Shaping a nanobody against an SMI1/KNR4 family protein

The target is an SMI1/KNR4 family protein from Pseudomonadota, possibly a single domain of it. The site spans two loops and their neighbouring helices and strands.

Target sequence: MSPVPASEIDSLEQRLGCAIPPLLRTYHEHIGTLELAETLCSVQPASYVAIEPLIDAYPGITDLLEDLPDSDELRNLVDQLIAFGDYLGNGNLWCFHRVTGEVWYFDHDCPPMLTQMFSDVGQYLDLIMFKCLLTVHGEEDNEEMLREKLGDALVEKWMY

Starting nanobody: QVQLVESGGGLVQAGDSLRLSCAASGRTSDIFLMAWFRQAPGKEREFVAAIVLDDGSTYYADSVRGRFTISKDNAKNTVNLRMNSLKSEDTAIYYCAALRKGEYGGVYRPETLSYWGQGTQVTVSS

Numbering runs sequentially along each chain and follows no antibody scheme. All structures here, and all judgements of whether binding rises, falls or holds, are computed rather than measured.

At the outset, the binder's CDR3 lies along the target loops containing Ala19 and Val99, while Phe32 of CDR1 and Tyr59 of CDR2 also touch target Val99. Every substitution is in the binder, and each variant is compared with the parent, the best design so far.

What happens when V52I in CDR2 is combined with G105D in CDR3? Prediction: affinity is much lower. Binder Val52 only grazes target Val99, whereas Gly105 makes a backbone hydrogen bond with target Arg98. The variant cannot be placed reliably on the target, and either enlarged side chain could be responsible.

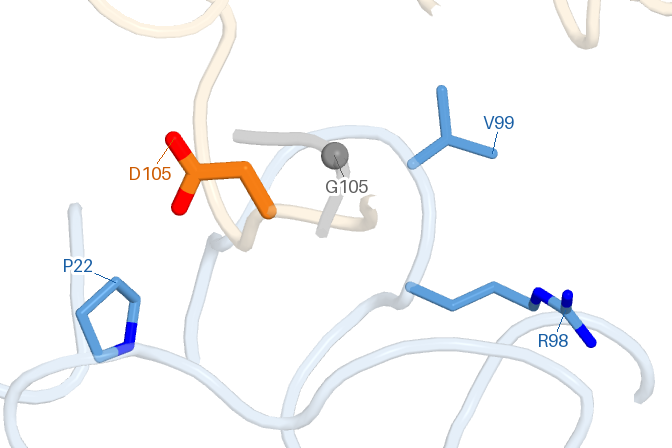
G105D near target Pro22, Arg98 and Val99, with the variant laid onto the parent's pose, the old side chain gray, the new one orange and target residues blue. These views use one predicted model apiece and draw its polar contacts as dashes; a bond that most other predictions lack is treated as absent in the text.

How do G102V and G105F, both in CDR3, affect binding? Prediction: affinity falls far below the parent's. These glycines hydrogen-bond through their backbones to target Ala19 and Arg98 respectively, and no dependable pose emerges once they are replaced. Glycine allows close approaches and unusual backbone angles, which bulky residues may prevent.

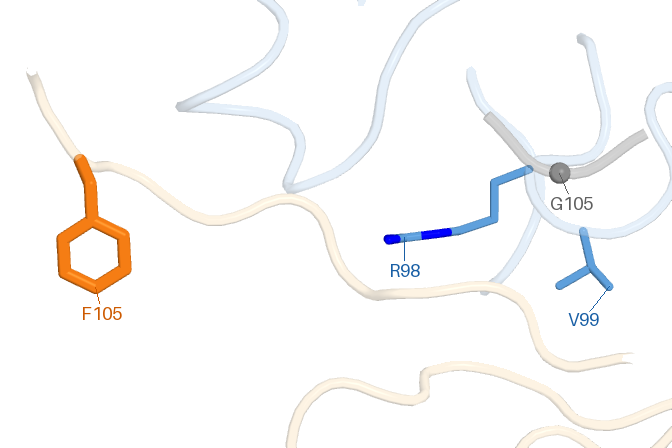
G105F beside target Arg98 and Val99, with the variant overlaid on the parent's pose.

What about Y104Q together with G105D? Prediction: affinity drops sharply. Binder Tyr104 rests against target Ala19, Ile20, Pro21, Pro22, Phe96 and Gly101, a largely nonpolar patch that seems better suited to a ring than to glutamine. The binding mode becomes uncertain, but with Gly105 also replaced, the loss cannot be assigned to the ring.

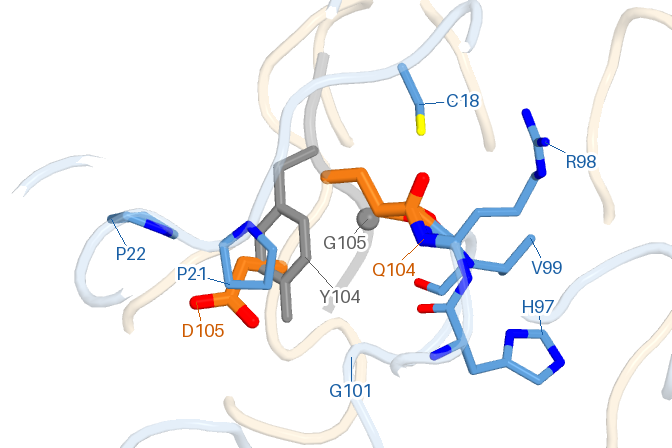
Y104Q and G105D among target residues including Pro21, Pro22, Arg98 and Val99.

What does G105D do alone? Prediction: affinity is much lower. The model finds no convincing replacement for the arrangement in which binder Gly105 bonds to the backbone of target Arg98. This parent's pose probably leaves little room for a side chain there, which would be enough to explain the earlier losses involving Asp105.

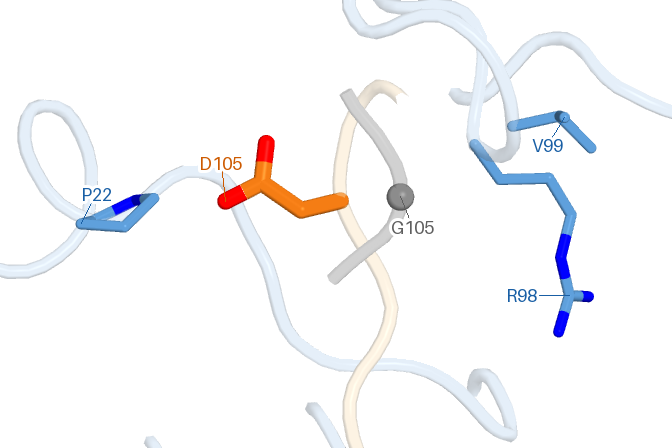
G105D near target Pro22, Arg98 and Val99, with the variant superposed on the parent's pose.

And G106L, one step along CDR3? Prediction: there is a large fall in affinity. Binder Gly106 makes a backbone hydrogen bond with target Val99, and with leucine the complex has no well-defined geometry. Although leucine is hydrophobic like that valine, its bulk may keep the backbones apart.

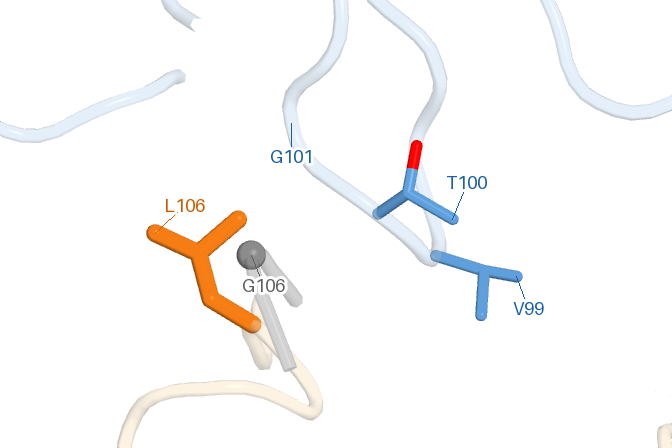
G106L beside target Val99, Thr100 and Gly101.

How does the pair G105V and G106R fare? Prediction: affinity is lower. The glycines that bond to target Arg98 and Val99 give way to a branched residue and a long, charged one, and the pose is unreliable. Crowding is again plausible, though the contacts do not explain why this loss is smaller than with G106L alone.

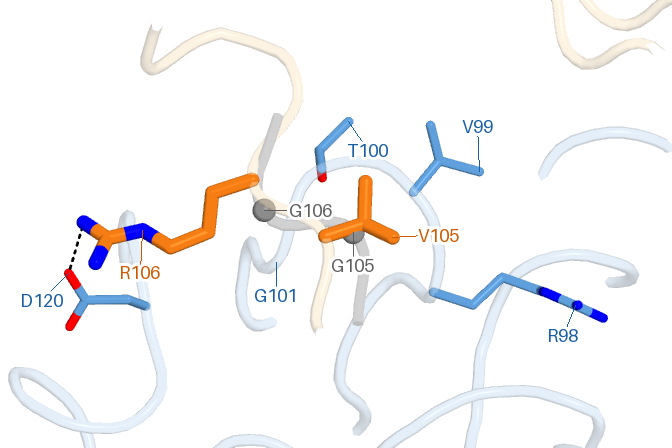
G105V and G106R with target Arg98, Val99, Thr100, Gly101 and Asp120.

What follows from S57Y in CDR2 with R109K in CDR3? Prediction: affinity is higher. Neither original residue has a lasting contact with the target. Now binder Tyr57 lies against target Asn76, and Lys109 forms a salt bridge with target Asp120. The ring offers more surface than serine, and lysine may position its charge better than arginine. Either could drive the gain, and both are carried into the new parent.

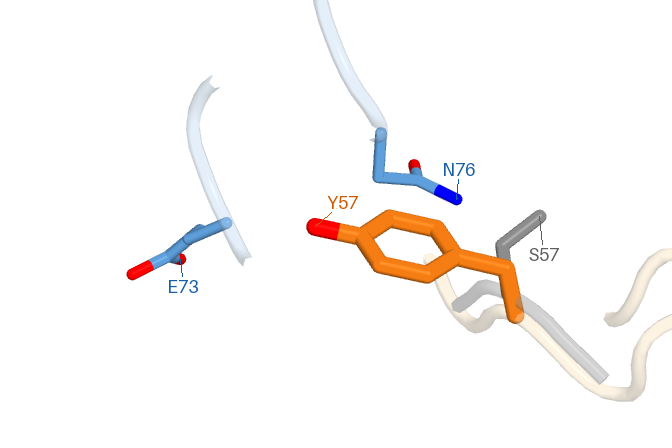
S57Y near target Glu73 and Asn76.

What is the effect of G106L with V107I in CDR3? Prediction: the variant has lower affinity. Binder Gly106 and Val107 both hydrogen-bond to the backbone of target Val99, and Val107 also packs against it. No trustworthy pose remains. Since G106L is harmful alone in the earlier parent, this says little about isoleucine at 107.

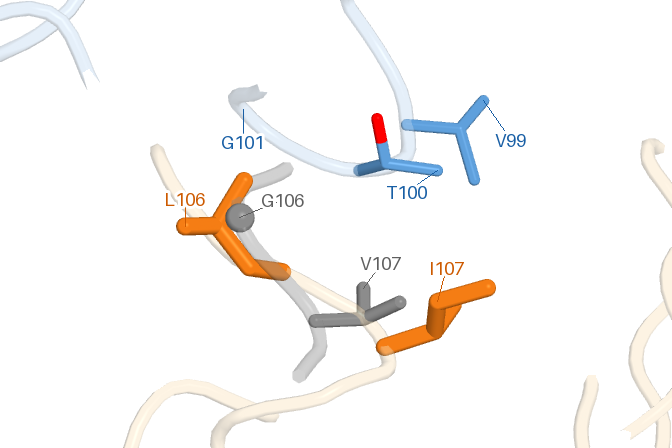
G106L and V107I beside target Val99, Thr100 and Gly101.

How does binding respond to G102I? Prediction: affinity decreases. Binder Gly102 makes the backbone hydrogen bond with target Ala19, and the isoleucine variant has no clear placement. A side chain that branches close to the backbone may restrict this bend of CDR3, as valine might in the earlier pair.

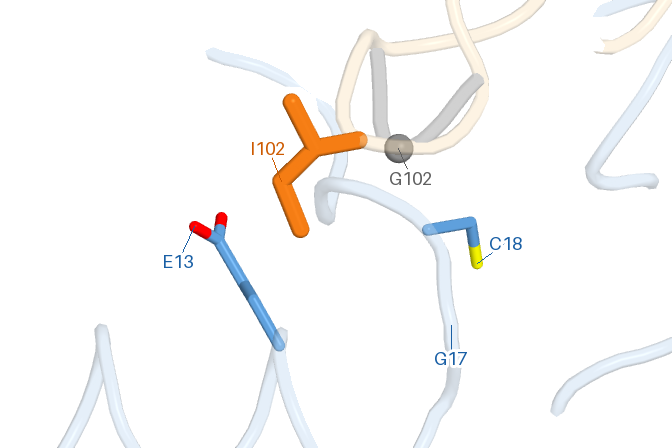
G102I near target Glu13, Gly17 and Cys18.

What comes of Y59F in CDR2 with L99P in CDR3? Prediction: affinity rises. The pose shifts, and binder Phe59, lacking tyrosine's hydroxyl, keeps target Val99 and Thr100 but leaves His97. Binder position 99 makes no steady contact as either residue, so any effect of proline may come through loop shape.

Elsewhere, binder Phe32 moves from target Val99 to Cys18 and Ala19, and binder Leu33 picks up target Val99. Binder Tyr57 leaves target Asn76, and binder Gly102 loses its bond to target Ala19. The two substitutions cannot be credited separately, and both pass into the new parent.

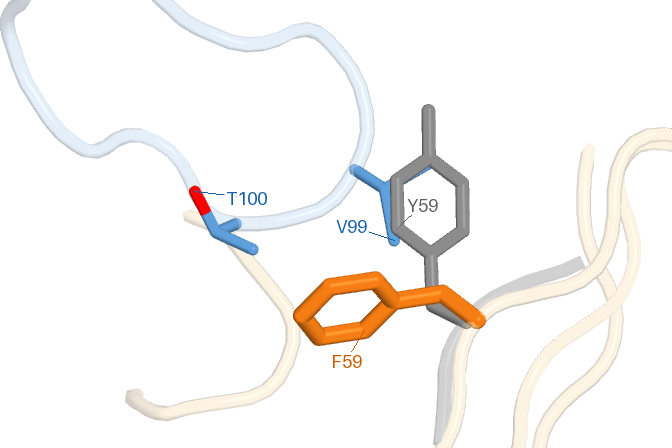
Y59F beside target Val99 and Thr100, with the old binder laid onto the new pose.

What do Y104H and G106P do in CDR3? Prediction: affinity is far lower. In this parent, binder Tyr104 packs against target Ala19 and Val99 and hydrogen-bonds to the latter's backbone, while Gly106 just brushes target Val99, Thr100 and Gly101. The variant's pose is unresolved. Histidine's shorter reach, proline's rigidity or both could be the cause.

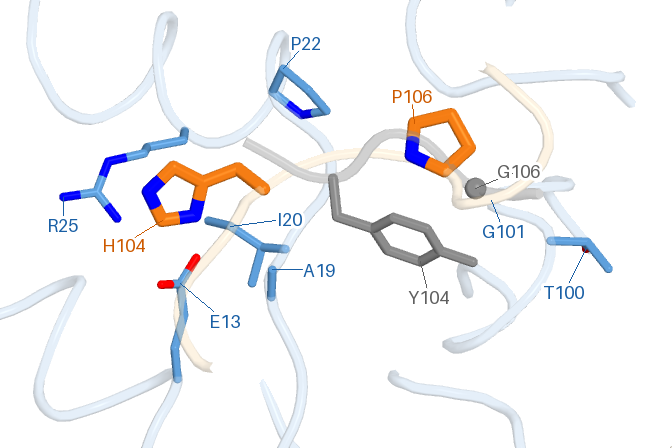
Y104H and G106P among target residues including Ala19, Pro22, Thr100 and Gly101.

Suppose CDR2 receives D55Y and Y57E? Prediction: affinity declines steeply. Binder Asp55 forms a salt bridge with target Arg98, and Tyr57 now lies against target Gln80 and Val99. The pair removes the charge from the first contact and puts a charge into the second. Both plausibly hurt, and no reliable complex emerges.

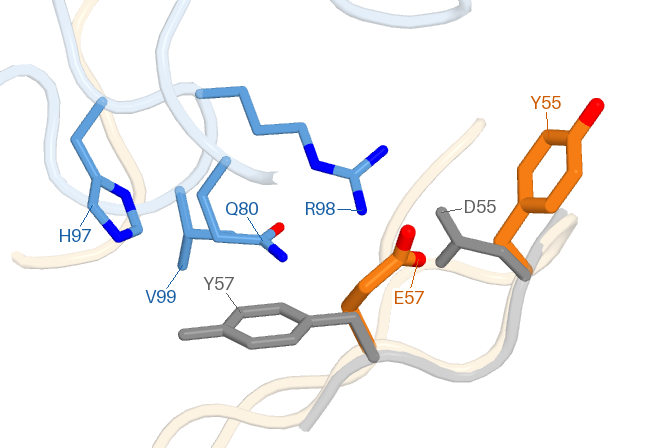
D55Y and Y57E near target Gln80, His97, Arg98 and Val99, with the variant overlaid on the parent's pose.

How does Y108S in CDR3 compare with the parent? Prediction: affinity is lower. Binder Tyr108 packs against target Thr100 and Glu102, whereas serine only skims Thr100. Both residues carry a hydroxyl, so the ring's reach and surface are probably what matter.

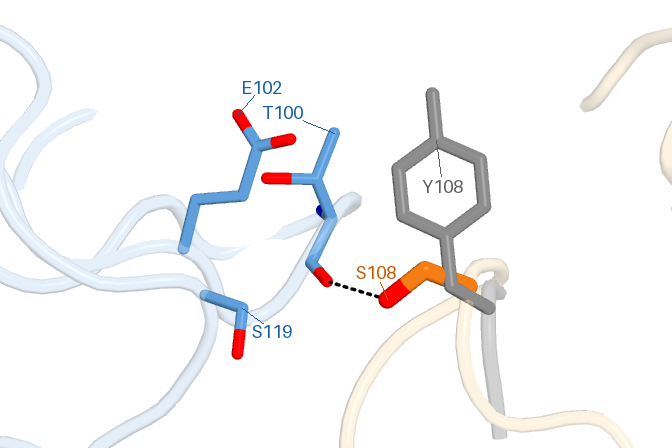
Y108S with target Thr100, Glu102 and Ser119.

What happens with F32L in CDR1? Prediction: the loss of affinity is large. Binder Phe32 covers target Cys18 and Ala19, and with leucine the nanobody finds no settled position. Hydrophobicity alone seems insufficient here, and the broad, flat ring may be needed to fit this loop.

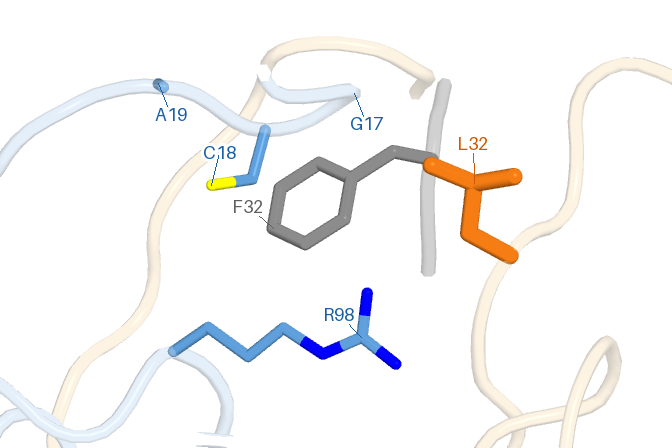
F32L near target Gly17, Cys18, Ala19 and Arg98.

What does G105D do in the present parent? Prediction: affinity is higher. Binder Gly105 now makes only glancing contact with target Pro22, Thr100 and Gly101, and aspartate packs against Pro22. Binder Lys101 also gains contact with target Glu13, while Tyr108 loses target Glu102. The gain comes even though Asp105 sits near the like charge of target Asp120.

Earlier, this substitution sharply lowers predicted affinity. The likely difference is the shifted pose, in which position 105 is no longer held against the backbone of target Arg98. This variant becomes the parent.

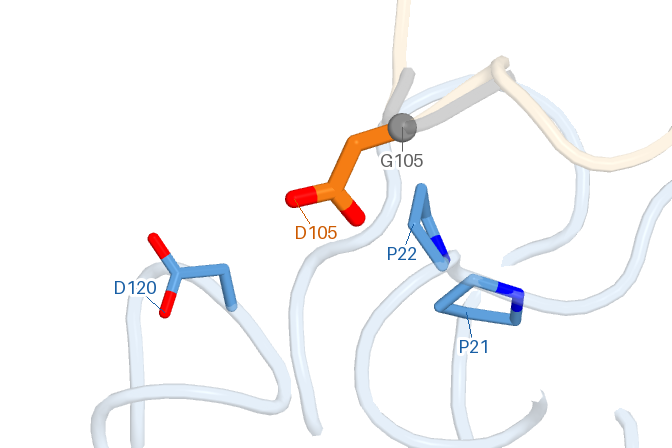
G105D beside target Pro21, Pro22 and Asp120.

What about Y57D in CDR2 with V107E in CDR3? Prediction: affinity falls a long way. Binder Tyr57 packs against target Gln80 and Val99, and Val107 both touches Val99 and bonds to its backbone. The variant lacks a credible pose. Placing carboxylates against a nonpolar side chain is probably costly, although neither substitution is tested alone.

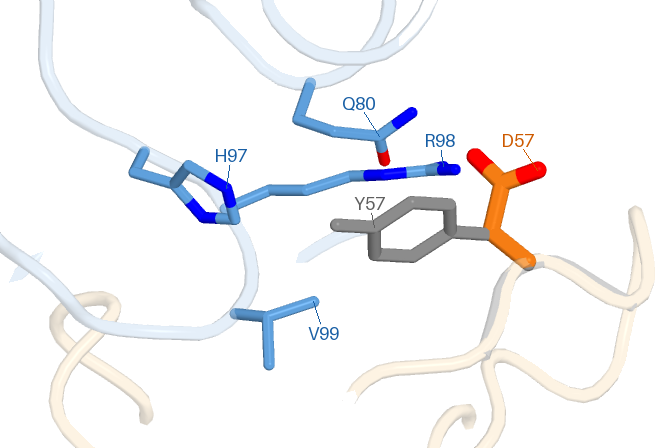
Y57D near target Gln80, His97, Arg98 and Val99, with the variant superposed on the parent's pose.

How does D54T in CDR2 affect binding? Prediction: affinity is essentially unchanged. Binder Asp54 grazes target Gly17, and threonine grazes both Gly17 and Arg98. Binder Phe32 gains target Gly17 as Tyr104 loses its packing on target Val99. Position 54 seems too peripheral for its charge to matter much, and the parent is retained.

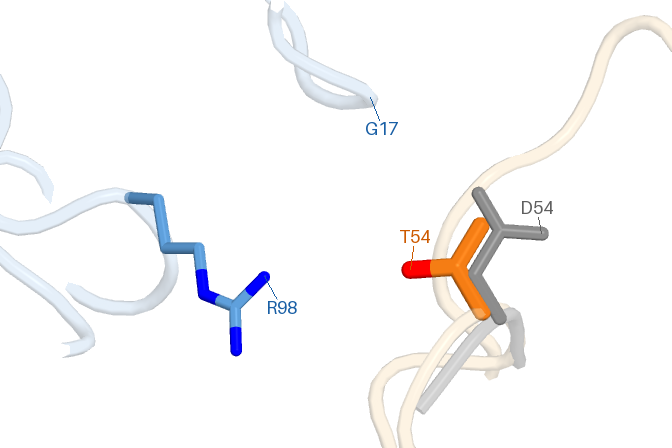
D54T near target Gly17 and Arg98.

What results from V52I in CDR2 with K101S in CDR3? Prediction: affinity stays about level. Binder Ile52 keeps valine's contact with target Arg98 and adds Val99. Binder Ser101 trades lysine's packing on target Glu13 for hydrogen bonds to Glu13 and Arg25. Binder Tyr108 regains target Glu102, but Tyr104 loses its packing on target Val99. These changes may offset one another, and neither substitution is kept.

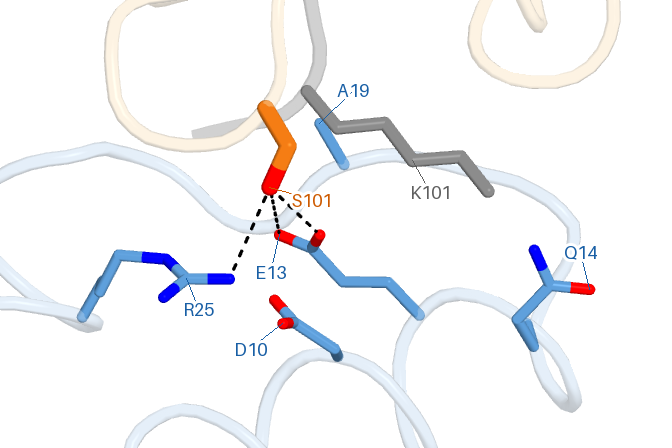
K101S among target residues including Glu13, Gln14, Ala19 and Arg25.

The best design overall carries S57Y, Y59F, L99P, G105D and R109K. Its predicted affinity is much higher than that of the starting nanobody, and its interface is modelled with moderate confidence.

Final nanobody: QVQLVESGGGLVQAGDSLRLSCAASGRTSDIFLMAWFRQAPGKEREFVAAIVLDDGYTFYADSVRGRFTISKDNAKNTVNLRMNSLKSEDTAIYYCAAPRKGEYDGVYKPETLSYWGQGTQVTVSS

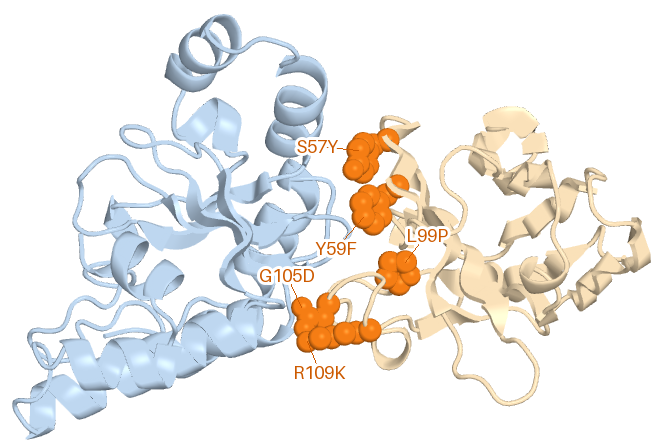
The whole final complex, with the target pale blue, the binder pale orange and side chains that differ from the start as orange spheres.

So what does this target want from a binder? The predictions favor a largely nonpolar cradle around target Val99, supplied by binder Leu33, Tyr57, Phe59, Tyr104 and Val107, with the last two also hydrogen-bonding to its backbone. They favor aromatic rings at binder 32, over target Cys18 and Ala19, and at binder 108, against target Thr100. The favored design also pairs opposite charges, binder Asp55 with target Arg98 and binder Lys109 with target Asp120, and has proline at binder 99, though none of these is tested alone.

The predictions argue against shrinking the rings at binder 32 and 108, crowding acidic residues around target Val99, or replacing binder Gly102 and Gly106 with bulky or rigid residues. Binder 52, 54 and 101 appear more tolerant in the later pose. At binder 105 the preference seems to follow the pose: glycine while its backbone bonds to target Arg98, and aspartate once there is room to lie against target Pro22.